Designing a minibinder against a DUF3052 domain-containing protein

The target is a DUF3052 domain-containing protein from a Micrococcales bacterium.

Target sequence: MHGASSWPLRRKHVSADAGSIDPEEAQRRASALHLDAGMTVQELNWDEDADPVIRSGIEAVIGGDLVDEDFDDVVDAVVMWWRDDDGDLVDGLVDAIGPLADHGVIWLMTPKPGREGHIESEDIADAAPTAGLQQTSTISAGSFWQGTRLVAPRSKR

Starting binder sequence: SIAEELLEAIERFLEVMEAGGAEPSPEFRRLVREAMRELRALAARGGGGRIEVSPEFKRALREVRLPPEATYAEKRDLRQARRRLWRLIRLAAQ

Predicted starting complex, target first:
């Protein structure tokens, strides 16, 4: 529990630069993710090290809150935070694909080079096709995180 | 059995919480005791079938945080324990 309390934490009060986040700037940064208003976006493996600006921007773009691991319906996209010691990346990606709509996208957020938990680009490039995904682009998701776009396969064969 | 795997995952999560310096509330302790009691009973009866943990317990697990002074390794261990626990919760509910 945080401190001596078990009160539920509201995600919109995530620490760090929360009080200084410019909503328009956050939304502009999130535009690189090519998400649309009304999408259901699932966030997986979140922790306090996640970038609050890109998270805020995603919510502004889609016009709603991110859904979490407990969400049990189809999602249009997944944002998954992953560090090199978070376990088998292929297993994580396969789990993320389960609720994903046809032509859905996974944005894999990993620490940048030189940061703790960094995942080598070769490891992402190997894991994606093993999980049945295609890597299409990479963006900066703030000073600590890199976002890799992984596209779900078209209708199954 | 799934009930036994859930018990082990909960115990691991609690160990990591305490090692990282979390101080569980009386309400959290109550929810954990209740969940573990029910899971032990299910395991003793052969533990078959679908298991659904309460929404309150799921919320409590999701919201656990370590204090800011916790090390990177301690925070990592909590993430790993939480993710394994969530995987088992989902599997048990199927």
């Amino acid at each position: 529990m945080h401190g001596a309390s078990s009160w539920p934490l509201r995600r919109k009060h995530v620490s760090a630069d929360a009080g200084s986040i410019d909503p328009e700037e956050a939304q502009r940064r999130a535009s690189a993710l090519h998400l649309d208003a009304g999408m259901t976006v699932q966030e997986l493996n979140w922790d306090e090290d996640a970038d609050p600006v890109i998270r805020s921007g995603i919510e502004a773009v889609i016009g709603g809150d991110l859904v979490d691991e407990d969400f049990d319906d189809v999602v249009d996209a997944v944002v998954m935070w992953w560090r090199d010691d978070d376990g088998d990346l292929v297993d994580g990606l396969v789990d993320a694909i389960g609720p994903l709509a046809d032509h859905g996208v996974i944005w894999l957020m990993t620490p940048k080079p030189g940061r703790e938990g960094h995942i080598e680009s070769e490891d992402i490039a190997d894991a994606a096709p093993t999980a049945g995904l295609q890597q299409t682009s990479t963006i900066s998701a703030g000073s600590f995180w890199q976002g890799t776009r992984l596209v779900a396969p078209r209708s199954k064969r | 059995s799934i009930a036994e795997e859930l018990l082990e995952a909960i115990e691991r999560f609690l160990e990591v919480m305490e090692a990282g310096g979390a101080e569980p509330s009386p309400e959290f302790r109550r929810l954990v005791r209740e969940a573990m009691r029910e899971l032990r009973a299910l395991a003793a009866r052969g533990g078959g079938g679908r298991i659904e943990v309460s929404p309150e317990f799921k919320r409590a697990l999701r919201e656990v945080r370590l204090p800011p002074e916790a090390t990177y390794a301690e925070k990592r261990d909590l993430r790993q324990a939480r993710r394994r626990l969530w995987r088992l919760i989902r599997l048990a509910a199927q």

All structures and outcomes here are computed predictions, and none has been tested by experiment.

In round 1, what happens when the binder has aspartate in place of Glu23 and histidine in place of Lys58?

Result: The variant scores below the baseline, here the starting design, and cannot be placed reliably on the target. Binder Glu23 has no steady contact, whereas Lys58 forms a salt bridge with target Asp70. A shorter, mostly neutral histidine probably gives up that pairing, though either mutation could be responsible.

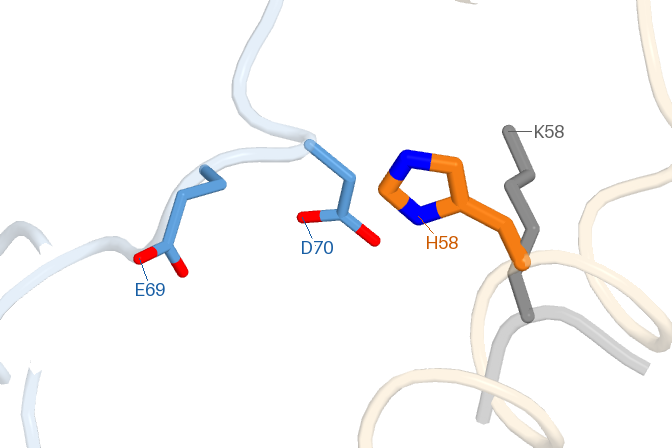
Histidine in place of binder Lys58 near target Glu69 and Asp70, with the old side chain gray, the new one orange and target residues blue. Only one of the repeated predictions is pictured each time, with dashes for its possible hydrogen bonds; the text follows the consensus of the predictions, so the two can differ.

Round 2 gives the binder leucine in place of Glu23 and tyrosine in place of Glu63. How does it fare?

Result: Predicted binding is reduced, and the pose becomes uncertain. Binder Glu23 sits in a loop with no lasting target contact, and Glu63, in helix 3, only grazes target Leu9. These contacts do not explain the loss.

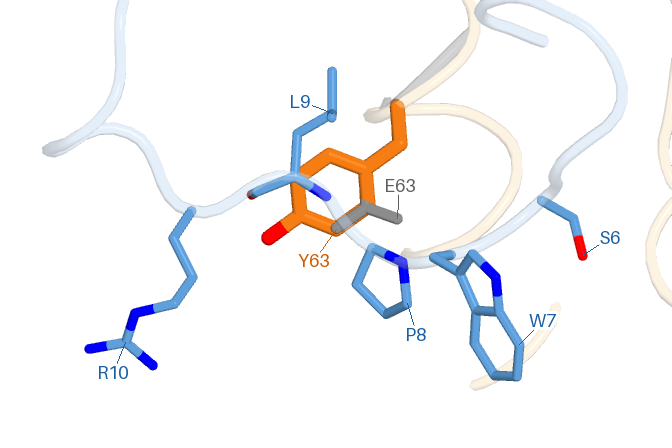
Tyrosine in place of binder Glu63, overlaid on the earlier pose near target Trp7, Pro8 and Leu9.

What follows in round 3 from leucine in place of binder Tyr72 and lysine in place of Arg79?

Result: This pair scores below the baseline, with no dependable pose. In helix 4, Tyr72 rests against target Glu116, while Arg79 forms salt bridges with target Asp47 and Asp86. Lysine keeps the charge but lacks the broad guanidinium group that can span two carboxylates. That may matter, as may the loss of the tyrosine ring.

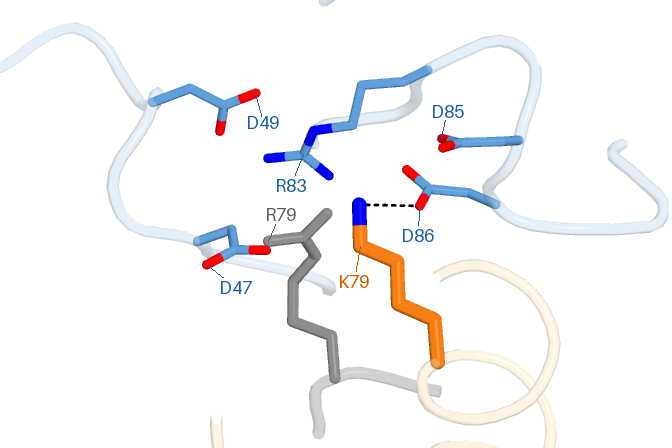
Lysine in place of binder Arg79, near target Asp47, Arg83 and Asp86.

Round 4 tests glutamate in place of binder Arg79 alone. What does reversing the charge do?

Result: It reduces predicted binding and leaves the pose unresolved. Binder Arg79 lies close to the target's own Arg83, so a negative charge could relieve some repulsion. It would also face target Asp47 and Asp86, however, and those two salt bridges appear to count for more.

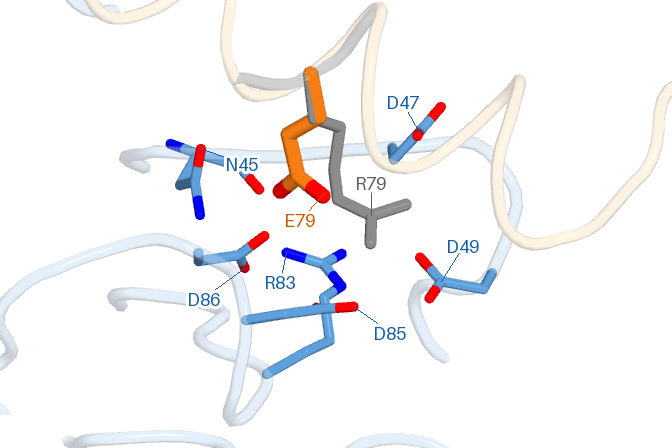
Glutamate in place of binder Arg79, overlaid on the earlier pose near target Asp47, Arg83 and Asp86.

For round 5, how does the binder respond to phenylalanine in place of Arg65?

Result: The mutant scores below the baseline and finds no convincing placement. This loop arginine lies against target Trp46 and pairs with target Glu48. Phenylalanine could stack on a tryptophan, but it supplies no positive charge, which this acidic stretch may favor.

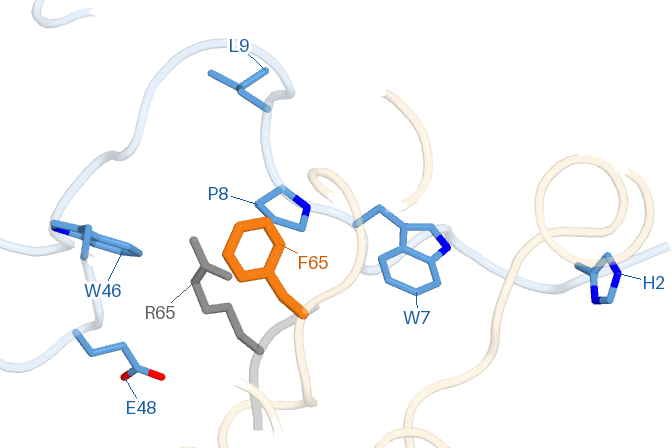
Phenylalanine in place of binder Arg65, near target Trp46 and Glu48.

Round 6 combines methionine in place of binder Glu63 with tyrosine in place of Arg79. What is the effect?

Result: Predicted binding falls, and the model is unsure where the binder sits. Glu63 makes only a glancing contact with target Leu9. The likelier cause is the loss of Arg79, since neutral tyrosine cannot form its salt bridges to target Asp47 and Asp86.

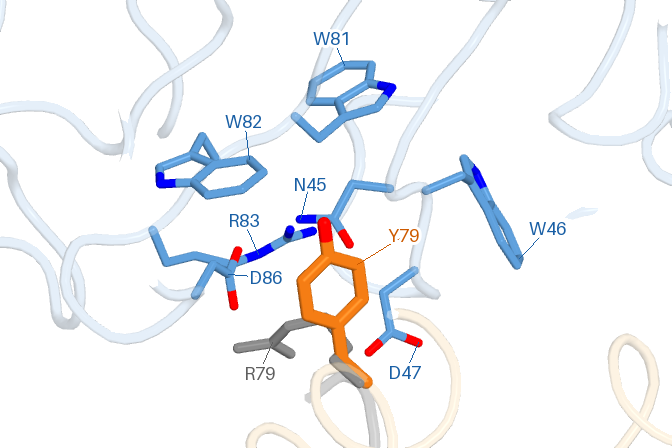
Tyrosine in place of binder Arg79, overlaid on the earlier pose near target Asp47, Arg83 and Asp86.

In round 7, what comes of tryptophan in place of the binder's Arg83?

Result: Predicted binding is improved, and this becomes the baseline. The arginine, in helix 4, contacts target Trp82 and hydrogen bonds to the backbone of Asp86. Tryptophan keeps the Trp82 contact and adds target Leu44, Asn45 and Gly92, suggesting that its large, flat ring fits this partly hydrophobic patch better.

The pose also shifts. Binder Tyr72 gains a hydrogen bond to target Asp85, Gln80 meets target Asp86, and Trp86 reaches target Leu44. Binder Lys58 loses its salt bridge to target Asp70, and Arg65 loses both its packing and its salt bridge with target Glu48.

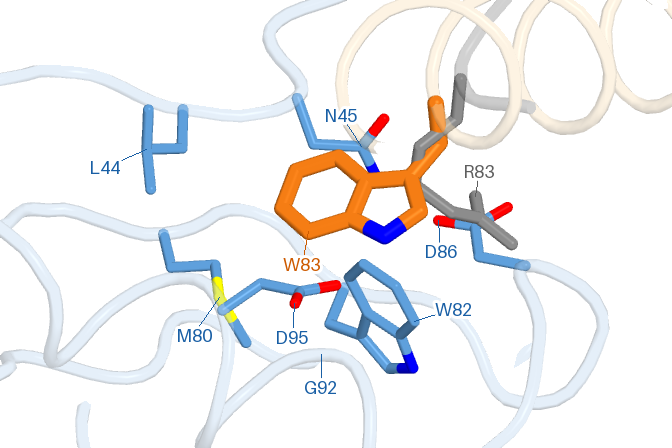
Tryptophan in place of binder Arg83, near target Leu44, Asn45, Trp82 and Gly92.

How does the binder do in round 8, with histidine in place of Lys75 and arginine in place of Gln80?

Result: It scores above the baseline, so both mutations carry forward. The pose moves, yet both helix 4 positions keep their partners. His75 brushes target Asp47 and Glu48 as lysine does, and Arg80 retains the hydrogen bond to the target Asp85 backbone and the packing against Asp86. A positive charge beside these aspartates may help, but neither mutation can take sole credit.

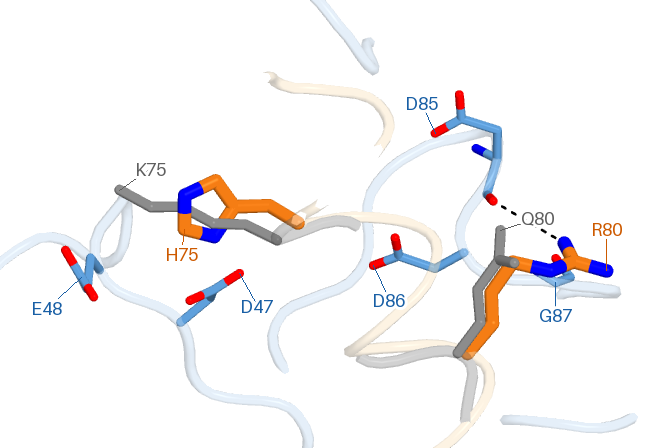
Arginine in place of binder Gln80 and histidine in place of Lys75, near target Asp47, Glu48, Asp85 and Asp86.

Round 9 brings leucine in place of binder Arg62 and glutamate in place of Arg65. Where does that leave the design?

Result: It scores far below the baseline, without a trustworthy pose. Arg62, in helix 3, now forms salt bridges with both target Asp68 and Asp70, while Arg65 rests on target Trp46. Removing two positive charges and adding a negative one plausibly works against this acidic surface.

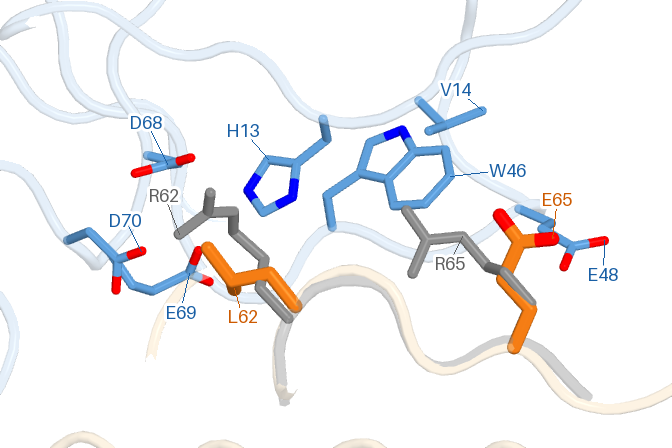
Leucine in place of binder Arg62 and glutamate in place of Arg65, overlaid on the earlier pose near target Trp46, Asp68 and Asp70.

What does round 10 show for isoleucine in place of binder Arg65 and glutamine in place of Arg79?

Result: Predicted binding is greatly reduced, and no clear pose emerges. Branched isoleucine may not reproduce the contact of Arg65 with target Trp46. Glutamine can hydrogen bond, but cannot replace the salt bridges from Arg79 to target Asp47 and Asp86. Either loss could contribute.

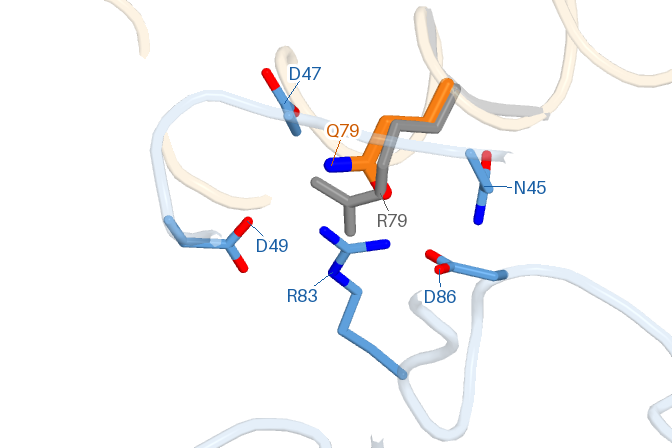
Glutamine in place of binder Arg79, overlaid on the earlier pose near target Asp47, Arg83 and Asp86.

In round 11, what is the effect of isoleucine in place of binder Leu6 and arginine in place of Glu18?

Result: The pair scores above the baseline and is kept. Both positions are in helix 1, and neither has a steady target contact before or after. The contacts offer no explanation, although an effect on the binder's fold or net charge is possible.

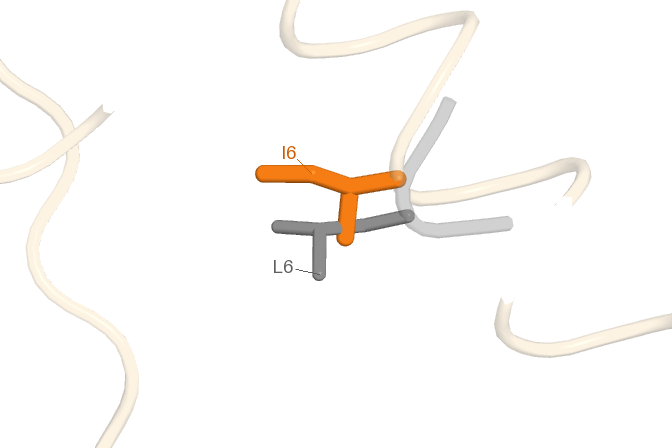
Isoleucine in place of binder Leu6, with no target residue close enough to draw.

Round 12 puts leucine in place of binder Pro67. How does predicted binding respond?

Result: It drops sharply, and the binder's placement becomes unreliable. Pro67 has no stable contact with the target. Proline restricts the backbone, so it may shape the loop between helices 3 and 4, which both carry interface residues.

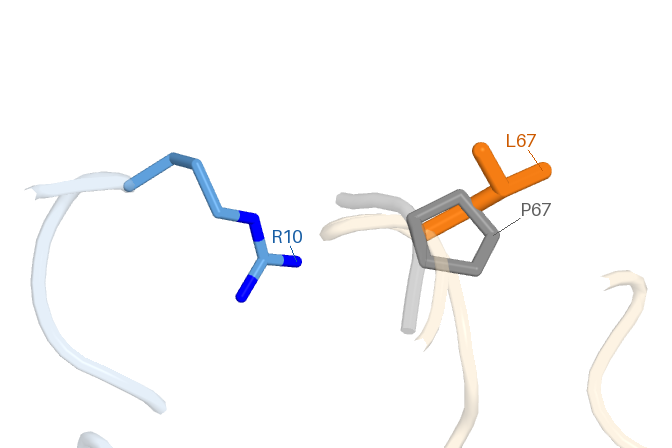
Leucine in place of binder Pro67, overlaid on the earlier pose near target Arg10.

What happens in round 13, with glycine in place of binder Arg59 and phenylalanine in place of Arg62?

Result: The design scores far below the baseline. Position 59 just grazes target Asp70 with either residue. Phe62 packs against target Glu69, giving up the arginine's salt bridges to Asp68 and Asp70. That is a likely cost, though glycine may also destabilize helix 3.

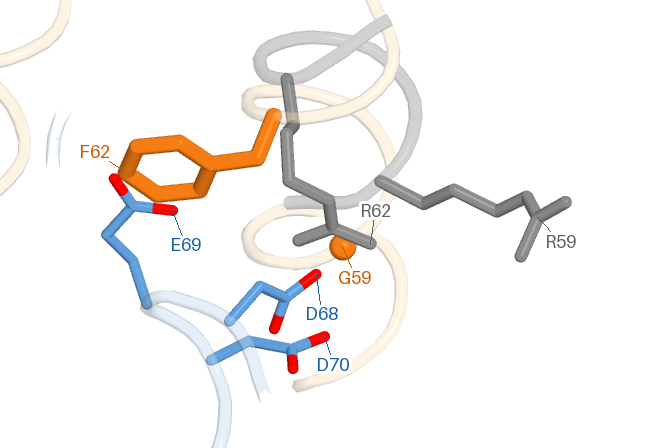
Phenylalanine in place of binder Arg62 and glycine in place of Arg59, near target Asp68, Glu69 and Asp70.

For round 14, what do valine in place of binder Pro68 and serine in place of Arg80 do?

Result: Together they reduce predicted binding. Val68 makes a faint new contact with target Lys12, and binder Tyr72 gains one with target Trp7. But Ser80 only skims target Asp85 and Asp86, losing the hydrogen bond, and binder Arg79 stops packing on target Asp86. Serine seems too short here, though losing the loop proline may also matter.

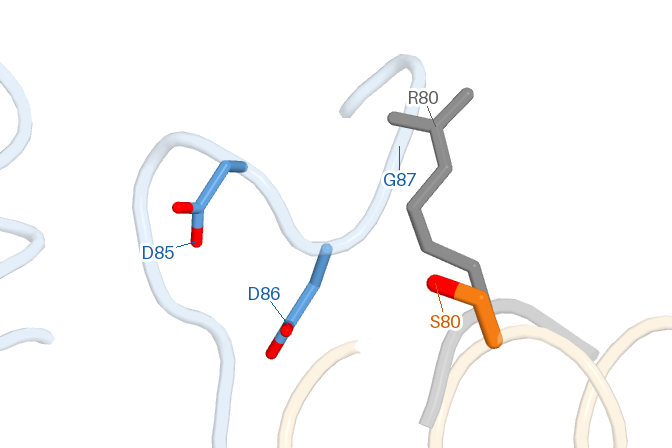
Serine in place of binder Arg80, near target Asp85, Asp86 and Gly87.

Round 15 pairs tyrosine in place of binder Arg65 with serine in place of His75. How does it compare?

Result: Predicted binding is much reduced, with no settled pose. In the current baseline, His75 packs against target Trp7 and Arg65 against target Trp46. Serine offers little surface to a tryptophan, and tyrosine, like phenylalanine in round 5, lacks arginine's charge. Their separate effects are unknown.

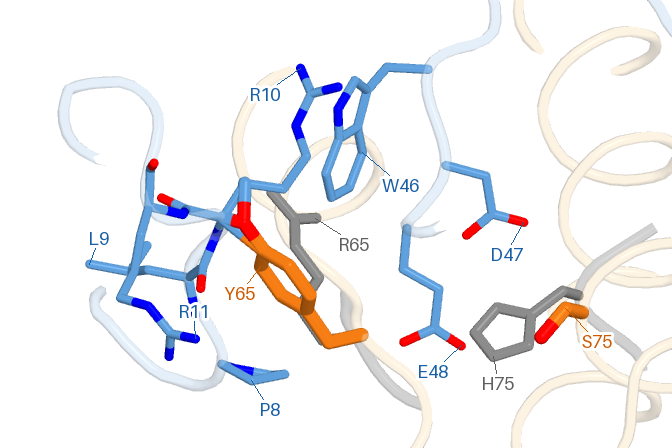
Tyrosine in place of binder Arg65 and serine in place of His75, near target Trp46, Asp47 and Glu48.

In round 16, how does the binder fare with valine in place of His75 and arginine in place of Trp86?

Result: It scores far below the baseline and cannot be positioned with confidence. Binder Trp86 packs against target Leu44, Glu69 and Asp95 and hydrogen bonds to the Glu69 backbone. Arginine matches the nearby charges but probably covers the leucine less well. Valine may also weaken the contact with target Trp7.

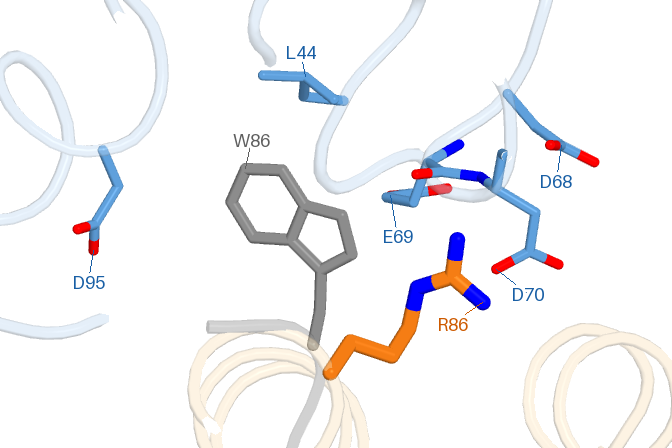
Arginine in place of binder Trp86, overlaid on the earlier pose near target Leu44, Glu69 and Asp95.

What does alanine in place of binder Leu66 do in round 17?

Result: Predicted binding is reduced. This loop leucine lightly touches target Glu48, while alanine has no steady contact. Farther away, binder Trp83 and Trp86 both lose their packing on target Asp95, and Trp83 loses a hydrogen bond to it. Leu66 may therefore help position helix 4.

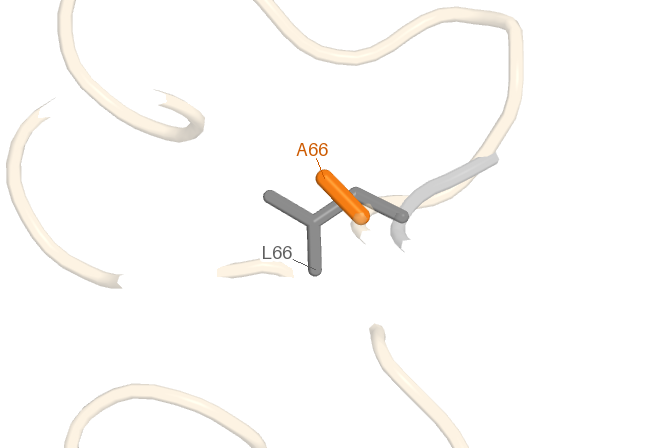
Alanine in place of binder Leu66, with no target residue close enough to draw.

Round 18 tries methionine in place of binder Arg65. What is the outcome?

Result: The mutant scores far below the baseline, and its pose is uncertain. Methionine is long and flexible like arginine, but uncharged. With the salt bridge to target Glu48 already gone, this suggests that the guanidinium group matters in its own right, perhaps through a cation–pi interaction with target Trp46.

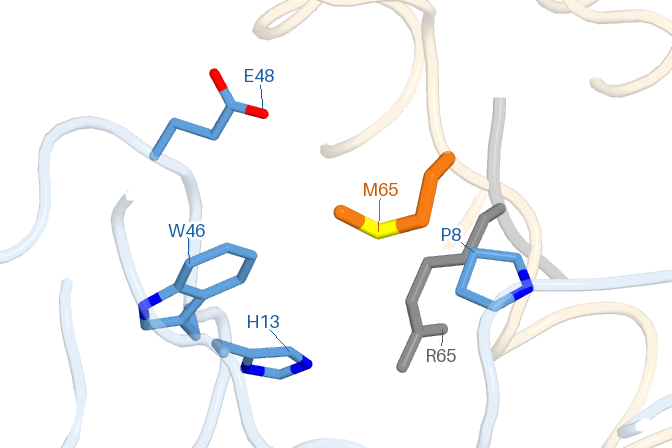
Methionine in place of binder Arg65, near target Trp46 and Glu48.

The best design overall comes from round 11. It carries Ile6, Arg18, His75, Arg80 and Trp83, scores far above the starting design, and has a confidently predicted interface.

Final binder sequence: SIAEEILEAIERFLEVMRAGGAEPSPEFRRLVREAMRELRALAARGGGGRIEVSPEFKRALREVRLPPEATYAEHRDLRRARWRLWRLIRLAAQ

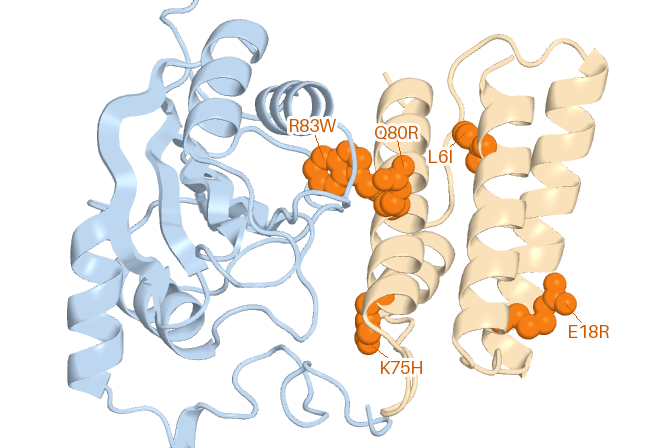
The final complex, with the target pale blue, the binder pale orange and side chains that differ from the start as orange spheres.

The predictions favor a binder that meets this target's acidic loops with arginines. Binder Arg62 pairs with target Asp68 and Asp70, Arg76 with Asp85, Arg79 with Asp47 and Asp86, and Arg87 with Asp95. Binder Arg80 and Arg90 hydrogen bond to the backbones of target Asp85 and Asp95, while Arg65 lies against target Trp46. Of these, positions 65 and 79 have the firmest support, because each is also tested alone.

The predictions also favor large aromatic rings around target Leu44 and Trp82, supplied by binder Trp83 and Trp86, with position 83 giving the clearest evidence. Binder Tyr72 adds a hydrogen bond to target Asp85, and His75 packs on target Trp7. Predicted binding suffers in every variant that replaces binder Arg62, Arg65 or Arg79, so neutral or acidic residues there are best avoided. Leu66 and Pro67 are also worth keeping, even though they make little or no contact with the target.